Designing an antibody Fv against a bacterial GIY-YIG domain-containing protein

The target, a bacterial GIY-YIG domain-containing protein: MIRLGSLAGYAFSGPRLLAGWAPPAEPGVYAILYKPEPERERYAVVYVGHADDLTAEGLPLRHPRAHCWTQRAGGKWRLHVATLSIPGGTRGHREMVAEELISMYTPHCNAERYDGSWREEWIL

The starting Fv: VH: QVQLQESGPGLVKPSQTLSLTCSFSGFSLDNEYASVGWIRQPSGKGLEWLAHIFRYDYKFYNPSLKSRLTISKDTSKNQVSLKITSVTAADTAVYFCAHHNGEESPFDYWGQGTLVTVSS VL: DIQMTQSTSSLSASVGDRVTITCRASQSVRKYLNWYQQKPGKAVKLLIYYASKLQSGVPSRFSGSGSGTDYTLTISSLQQEDFATYFCQQNYNDHSTFGQGTKLEIK

The site includes target residues R16 to A22, K35 to E39, P60 and L61, and G74 to R78. Antibody residues always carry VH or VL, and unprefixed residues are the target's. Numbering runs sequentially along each chain. Every structure here, and every gain, loss or tie, is computed rather than measured.

1. Problem: VL D94, in CDR-L3, touches G75 and holds K76 by a salt bridge and a hydrogen bond to its backbone. What does VL D94→R do? Solution: It ranks far worse than the start, and no reliable complex is predicted. A positive charge probably repels the lysine that aspartate attracts.

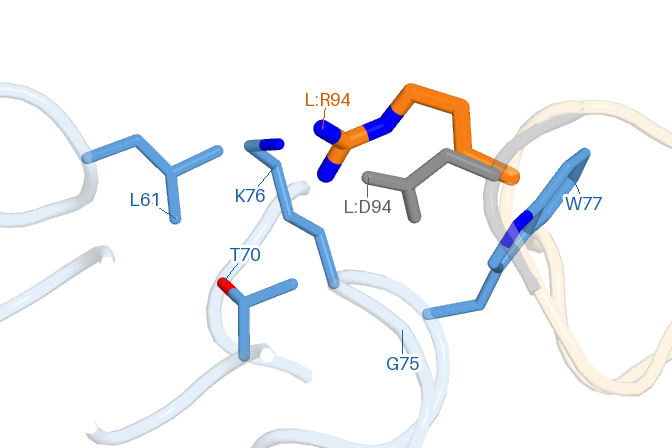
VL D94→R is overlaid on the earlier pose near L61, T70 and G75 to W77, with the old side chain gray, the new orange and target residues blue. Throughout, dashed lines are the polar contacts of just the one model drawn; only those that persist from model to model count as bonds in the text.

2. Problem: What if VL D94→M puts an uncharged side chain in place of that partner of K76? Solution: Again the design ranks far worse, with its placement uncertain. Losing the carboxylate seems costly even without repulsion.

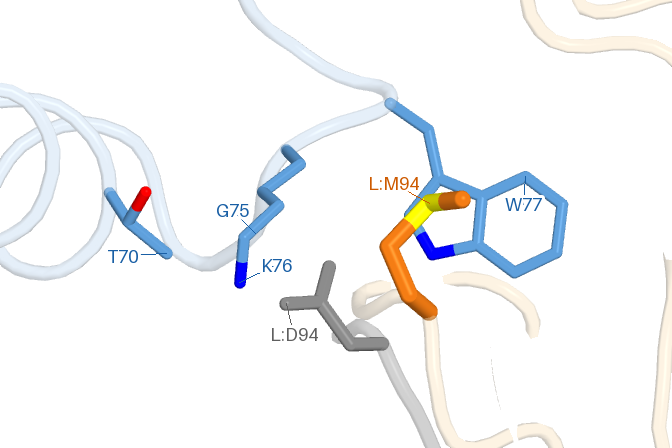
VL D94→M is overlaid on the earlier pose beside G75, K76 and W77.

3. Problem: VL N91, in CDR-L3, hydrogen-bonds to R78 through its own backbone. How does VL N91→L fare? Solution: It ranks better and becomes the best design so far. Leucine rests against W77, whose large ring plausibly favors a nonpolar neighbor. Elsewhere, VL K31 reaches P38 and VH R55 loses its hydrogen bond to the G20 backbone.

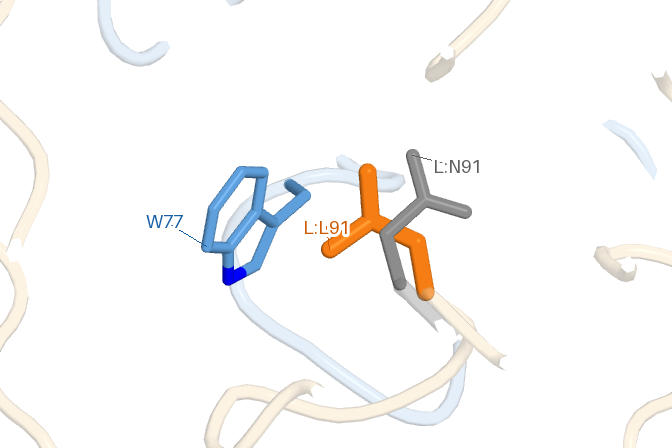
VL N91→L is shown beside W77.

4. Problem: VH R55 grazes G20, VL Y32 bonds to the K35 backbone and touches P38 and R78, VL Y50 meets P38 and E39, and VL D94 engages G75 to W77. What follows from VH R55→A + VL Y32→R + VL Y50→S + VL D94→I? Solution: The combination ranks far worse and yields no dependable structure. Losing the aspartate may be enough, though the effects cannot be separated.

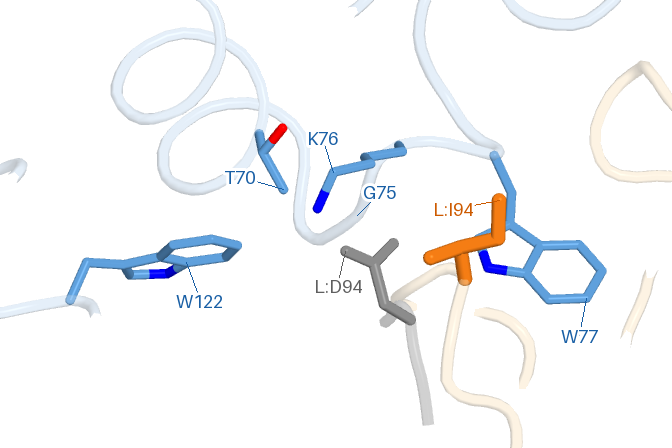
VL D94→I is overlaid on the earlier pose near G75, K76 and W77.

5. Problem: VH F60, in CDR-H2, lies against K76 and W77. What happens with VH F60→L? Solution: This ranks far worse, and its contacts cannot be assigned with confidence. In these surroundings, leucine may cover the two side chains less well than a flat ring.

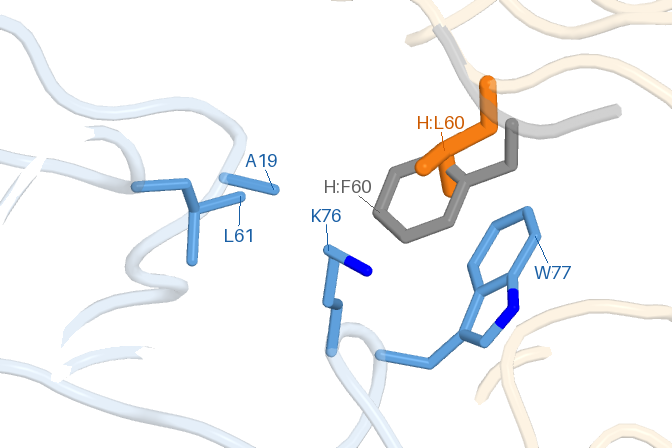
VH F60→L appears with A19, L61, K76 and W77.

6. Problem: In CDR-H2, VH Y56 touches G20 to A22, VH Y58 touches A19, P60 and L61, and VH F60 touches K76 and W77. VH H100, in CDR-H3, also meets W77. What comes of VH Y56→T + VH Y58→F + VH F60→L + VH H100→Y? Solution: The design ranks better, and all four substitutions are carried forward. VH T56 hydrogen-bonds to the A19 backbone while touching G20 and W21, and VH F58 contacts L61 and K76. VH L60, VH Y100 and now VH F107 gather around W77, with the tyrosine also bonding to its backbone. VH R55 regains its bond to G20. The added hydrogen bonds may explain the gain, but no single substitution can claim it. Notice that the leucine that hurt in step 5 is tolerated in this company.

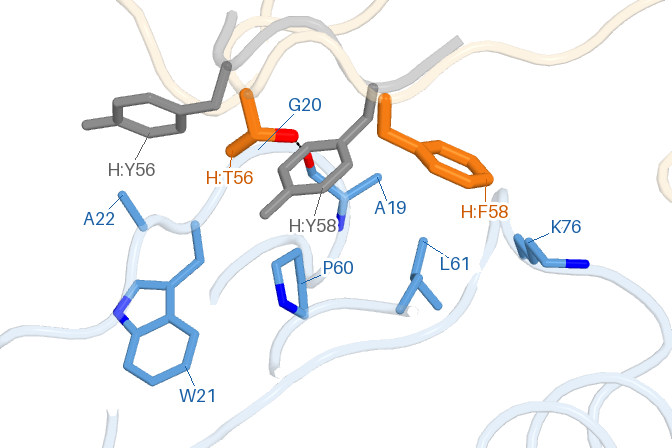
VH Y56→T + VH Y58→F are shown with A19 to A22, P60, L61 and K76.

7. Problem: VH H52 contacts W77, VL Y32 contacts K35, P38 and R78, VL K53 touches E39, and VL D94 pairs with K76. How does VH H52→Y + VL Y32→M + VL K53→N + VL D94→I compare? Solution: It ranks far worse than the best design so far, with no trustworthy arrangement. The missing salt bridge is one suspect among several.

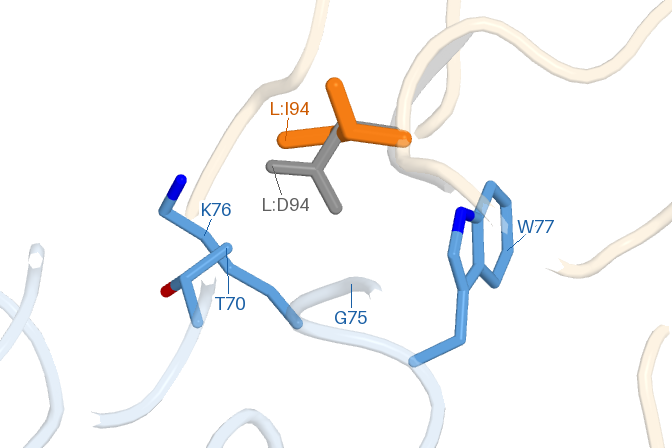
VL D94→I is overlaid on the earlier pose by T70 and G75 to W77.

8. Problem: VL L91 touches W77, and since step 6 its backbone bonds to R78. What is the effect of VL L91→P? Solution: The variant ranks far worse and cannot be placed reliably. Proline may distort the loop, and it lacks leucine's reach toward W77.

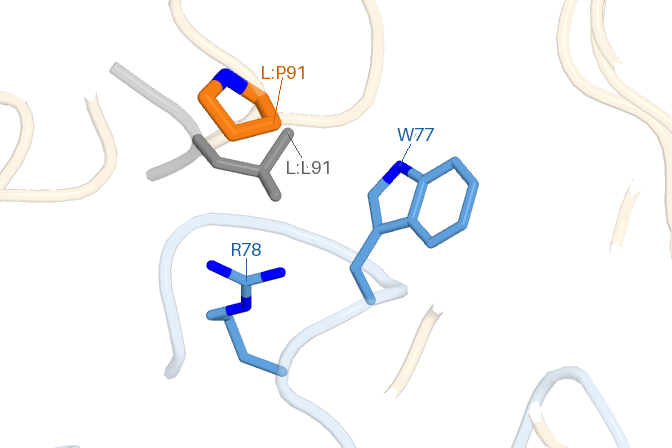
VL L91→P is drawn with W77 and R78.

9. Problem: VH T56 bonds to the A19 backbone and sits against G20 and W21. Where does VH T56→N lead? Solution: To a design that ranks far worse. Asparagine bonds to the W21 backbone instead. VH F58 picks up A19, but VH Y100 loses its bond to W77, and VL L91 and VL Y92 lose theirs to R78. A local change seems to shift the fit of both chains.

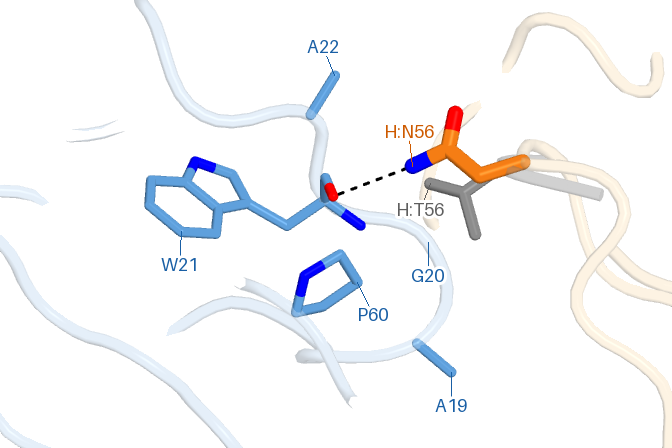
VH T56→N is shown with A19 to A22 and P60.

10. Problem: VH Y100 leans on W77 and hydrogen-bonds to its backbone. What about VH Y100→W? Solution: Tryptophan ranks far worse, leaving the complex unresolved. It lacks the hydroxyl, and its wider ring may crowd W77.

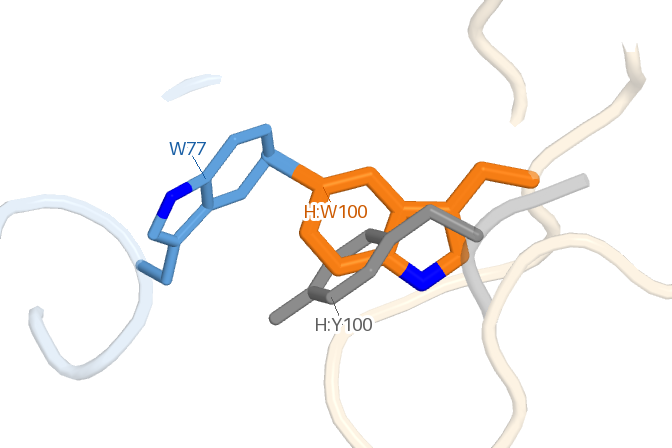
VH Y100→W appears next to W77.

11. Problem: VL D94 still touches G75 and pairs with K76. How does the small, polar substitution VL D94→S do? Solution: It ranks far worse, without a credible binding geometry. Serine can form hydrogen bonds but no salt bridge, which suggests that the charge matters.

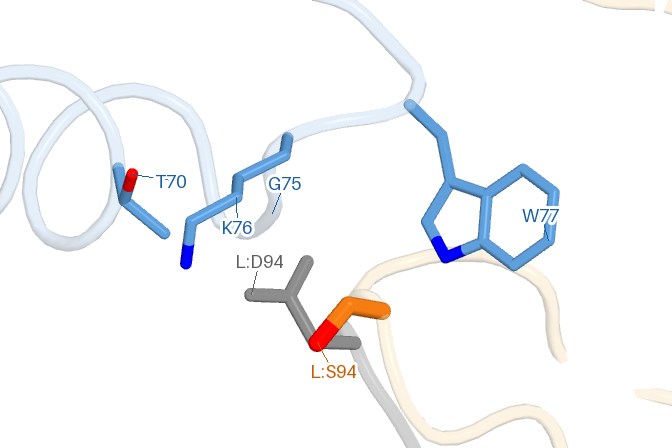
VL D94→S is overlaid on the earlier pose beside G75, K76 and W77.

12. Problem: VH T56 bonds to A19, VL Y50 touches P38, VL L91 meets W77 and R78, and VL D94 holds K76. What results from VH T56→V + VL Y50→I + VL L91→R + VL D94→G? Solution: Together they rank far worse, and the interface is too uncertain to read. Plausible causes include losing a hydroxyl, losing an acid and adding a positive charge near R78.

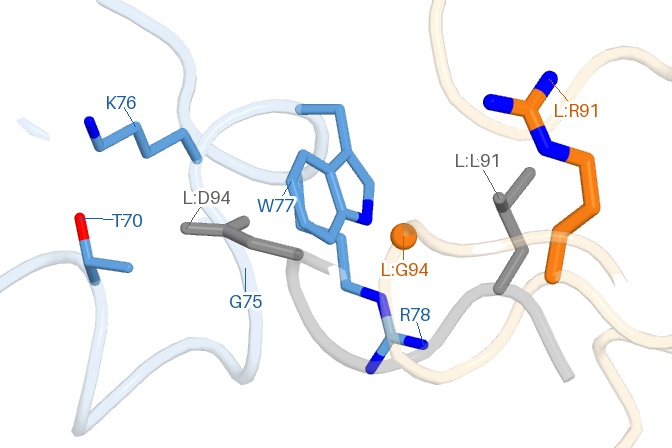
VL D94→G + VL L91→R are drawn with T70 and G75 to R78.

13. Problem: VH F54, VH Y100 and VH F107 all touch W77, the first also reaching L17 and A19. VL Y92 touches G74 and bonds through its backbone to G75 and R78. How does VH F54→L + VH Y100→D + VH F107→Y + VL Y92→W rank? Solution: Far worse, with no convincing complex. Disturbing the aromatic cluster around W77 could be responsible, but nothing isolates the cause.

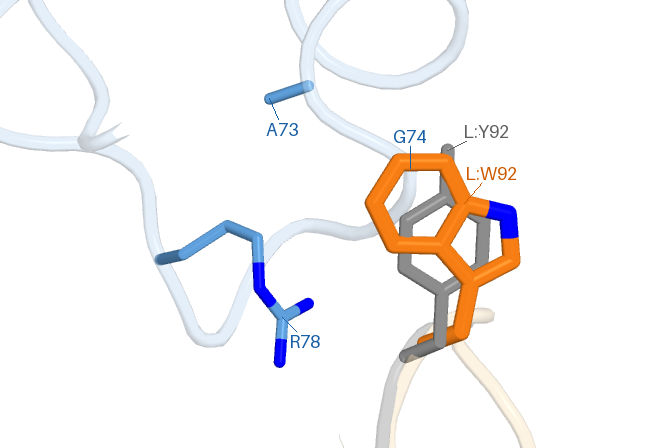
VL Y92→W is overlaid on the earlier pose near A73, G74 and R78.

14. Problem: VH E32 and VL D94 form salt bridges with R16 and K76 respectively, while VH L60 and VH F107 flank W77. What does VH E32→D + VH L60→A + VH F107→Y + VL D94→S bring? Solution: This set ranks far worse and gives no firm placement. The serine alone ranks far worse in step 11, so little can be inferred about the others.

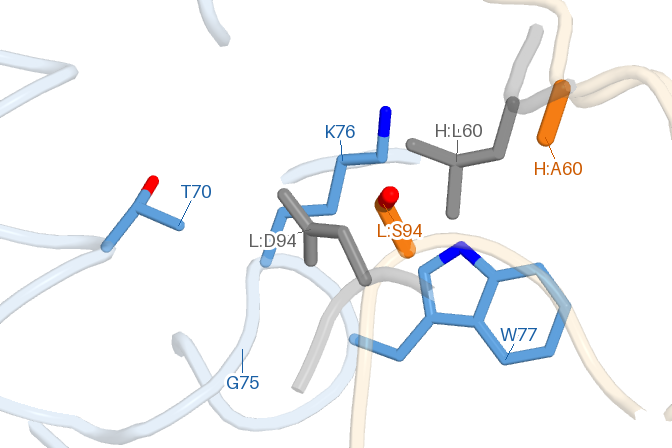
VL D94→S + VH L60→A appear with T70 and G75 to W77.

15. Problem: VH T56→M puts a longer side chain where threonine meets A19, G20 and W21. What is the result? Solution: The design ranks far worse. Methionine touches A22 and VH R55 settles against G20, but VH Y33 leaves L17, and the bonds from VH Y100 to W77 and VL L91 to R78 disappear. As with asparagine, giving up the A19 bond may unsettle distant contacts.

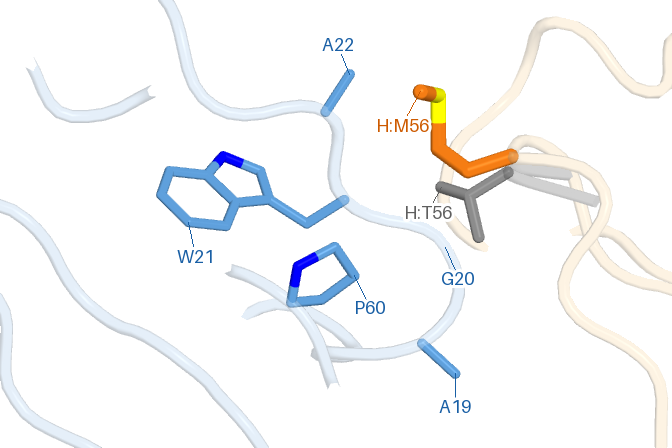
VH T56→M is drawn with A19 to A22 and P60.

16. Problem: VH F58 rests against L61 and K76. What happens when VH F58→Y restores the starting residue? Solution: It ranks about the same, and phenylalanine stays. Tyrosine touches the same residues, although VL Y92 loses its backbone bond to R78. Removing this hydroxyl therefore probably contributes little to the gain in step 6.

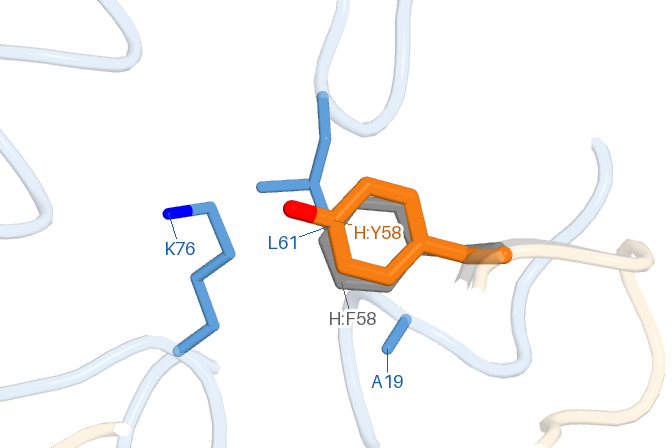
VH F58→Y is shown with A19, L61 and K76.

The best design overall comes from step 6 and carries VH Y56→T + VH Y58→F + VH F60→L + VH H100→Y + VL N91→L. It ranks far better than the start, and its interface is predicted with moderate confidence.

Its sequence: VH: QVQLQESGPGLVKPSQTLSLTCSFSGFSLDNEYASVGWIRQPSGKGLEWLAHIFRTDFKLYNPSLKSRLTISKDTSKNQVSLKITSVTAADTAVYFCAHYNGEESPFDYWGQGTLVTVSS VL: DIQMTQSTSSLSASVGDRVTITCRASQSVRKYLNWYQQKPGKAVKLLIYYASKLQSGVPSRFSGSGSGTDYTLTISSLQQEDFATYFCQQLYNDHSTFGQGTKLEIK

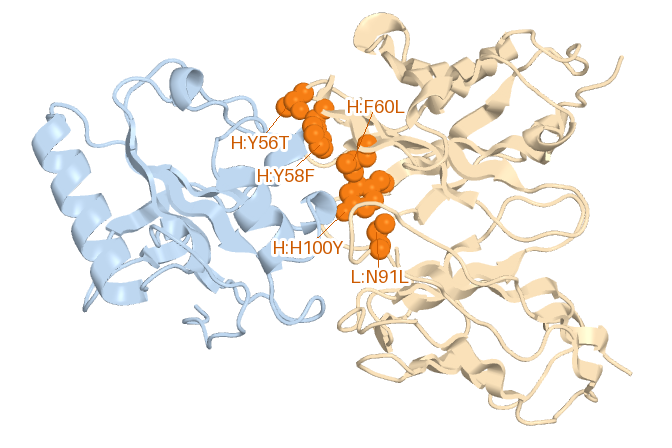
The whole final complex shows the target in pale blue, the binder in pale orange and the side chains that differ from the start as orange spheres.

What does this target want from a binder? The predictions favor aspartate at VL 94, facing K76, and a largely nonpolar enclosure for W77. That enclosure includes leucine at VL 91 and tyrosine at VH 100, which also bonds to the target backbone, alongside VH W49, VH H52, VH F54, VH L60 and VH F107. They also favor threonine at VH 56, bonded to the A19 backbone, while VH 58 accepts phenylalanine or tyrosine. The modelled salt bridges from VH E32 to R16 and VL K31 to E39, and the VL tyrosines against P38, add to the interface but are not tested singly.

The predictions argue against neutral or positive residues at VL 94, proline at VL 91, tryptophan at VH 100, and asparagine or methionine at VH 56. Leucine at VH 60 is supported only together with its companion VH substitutions.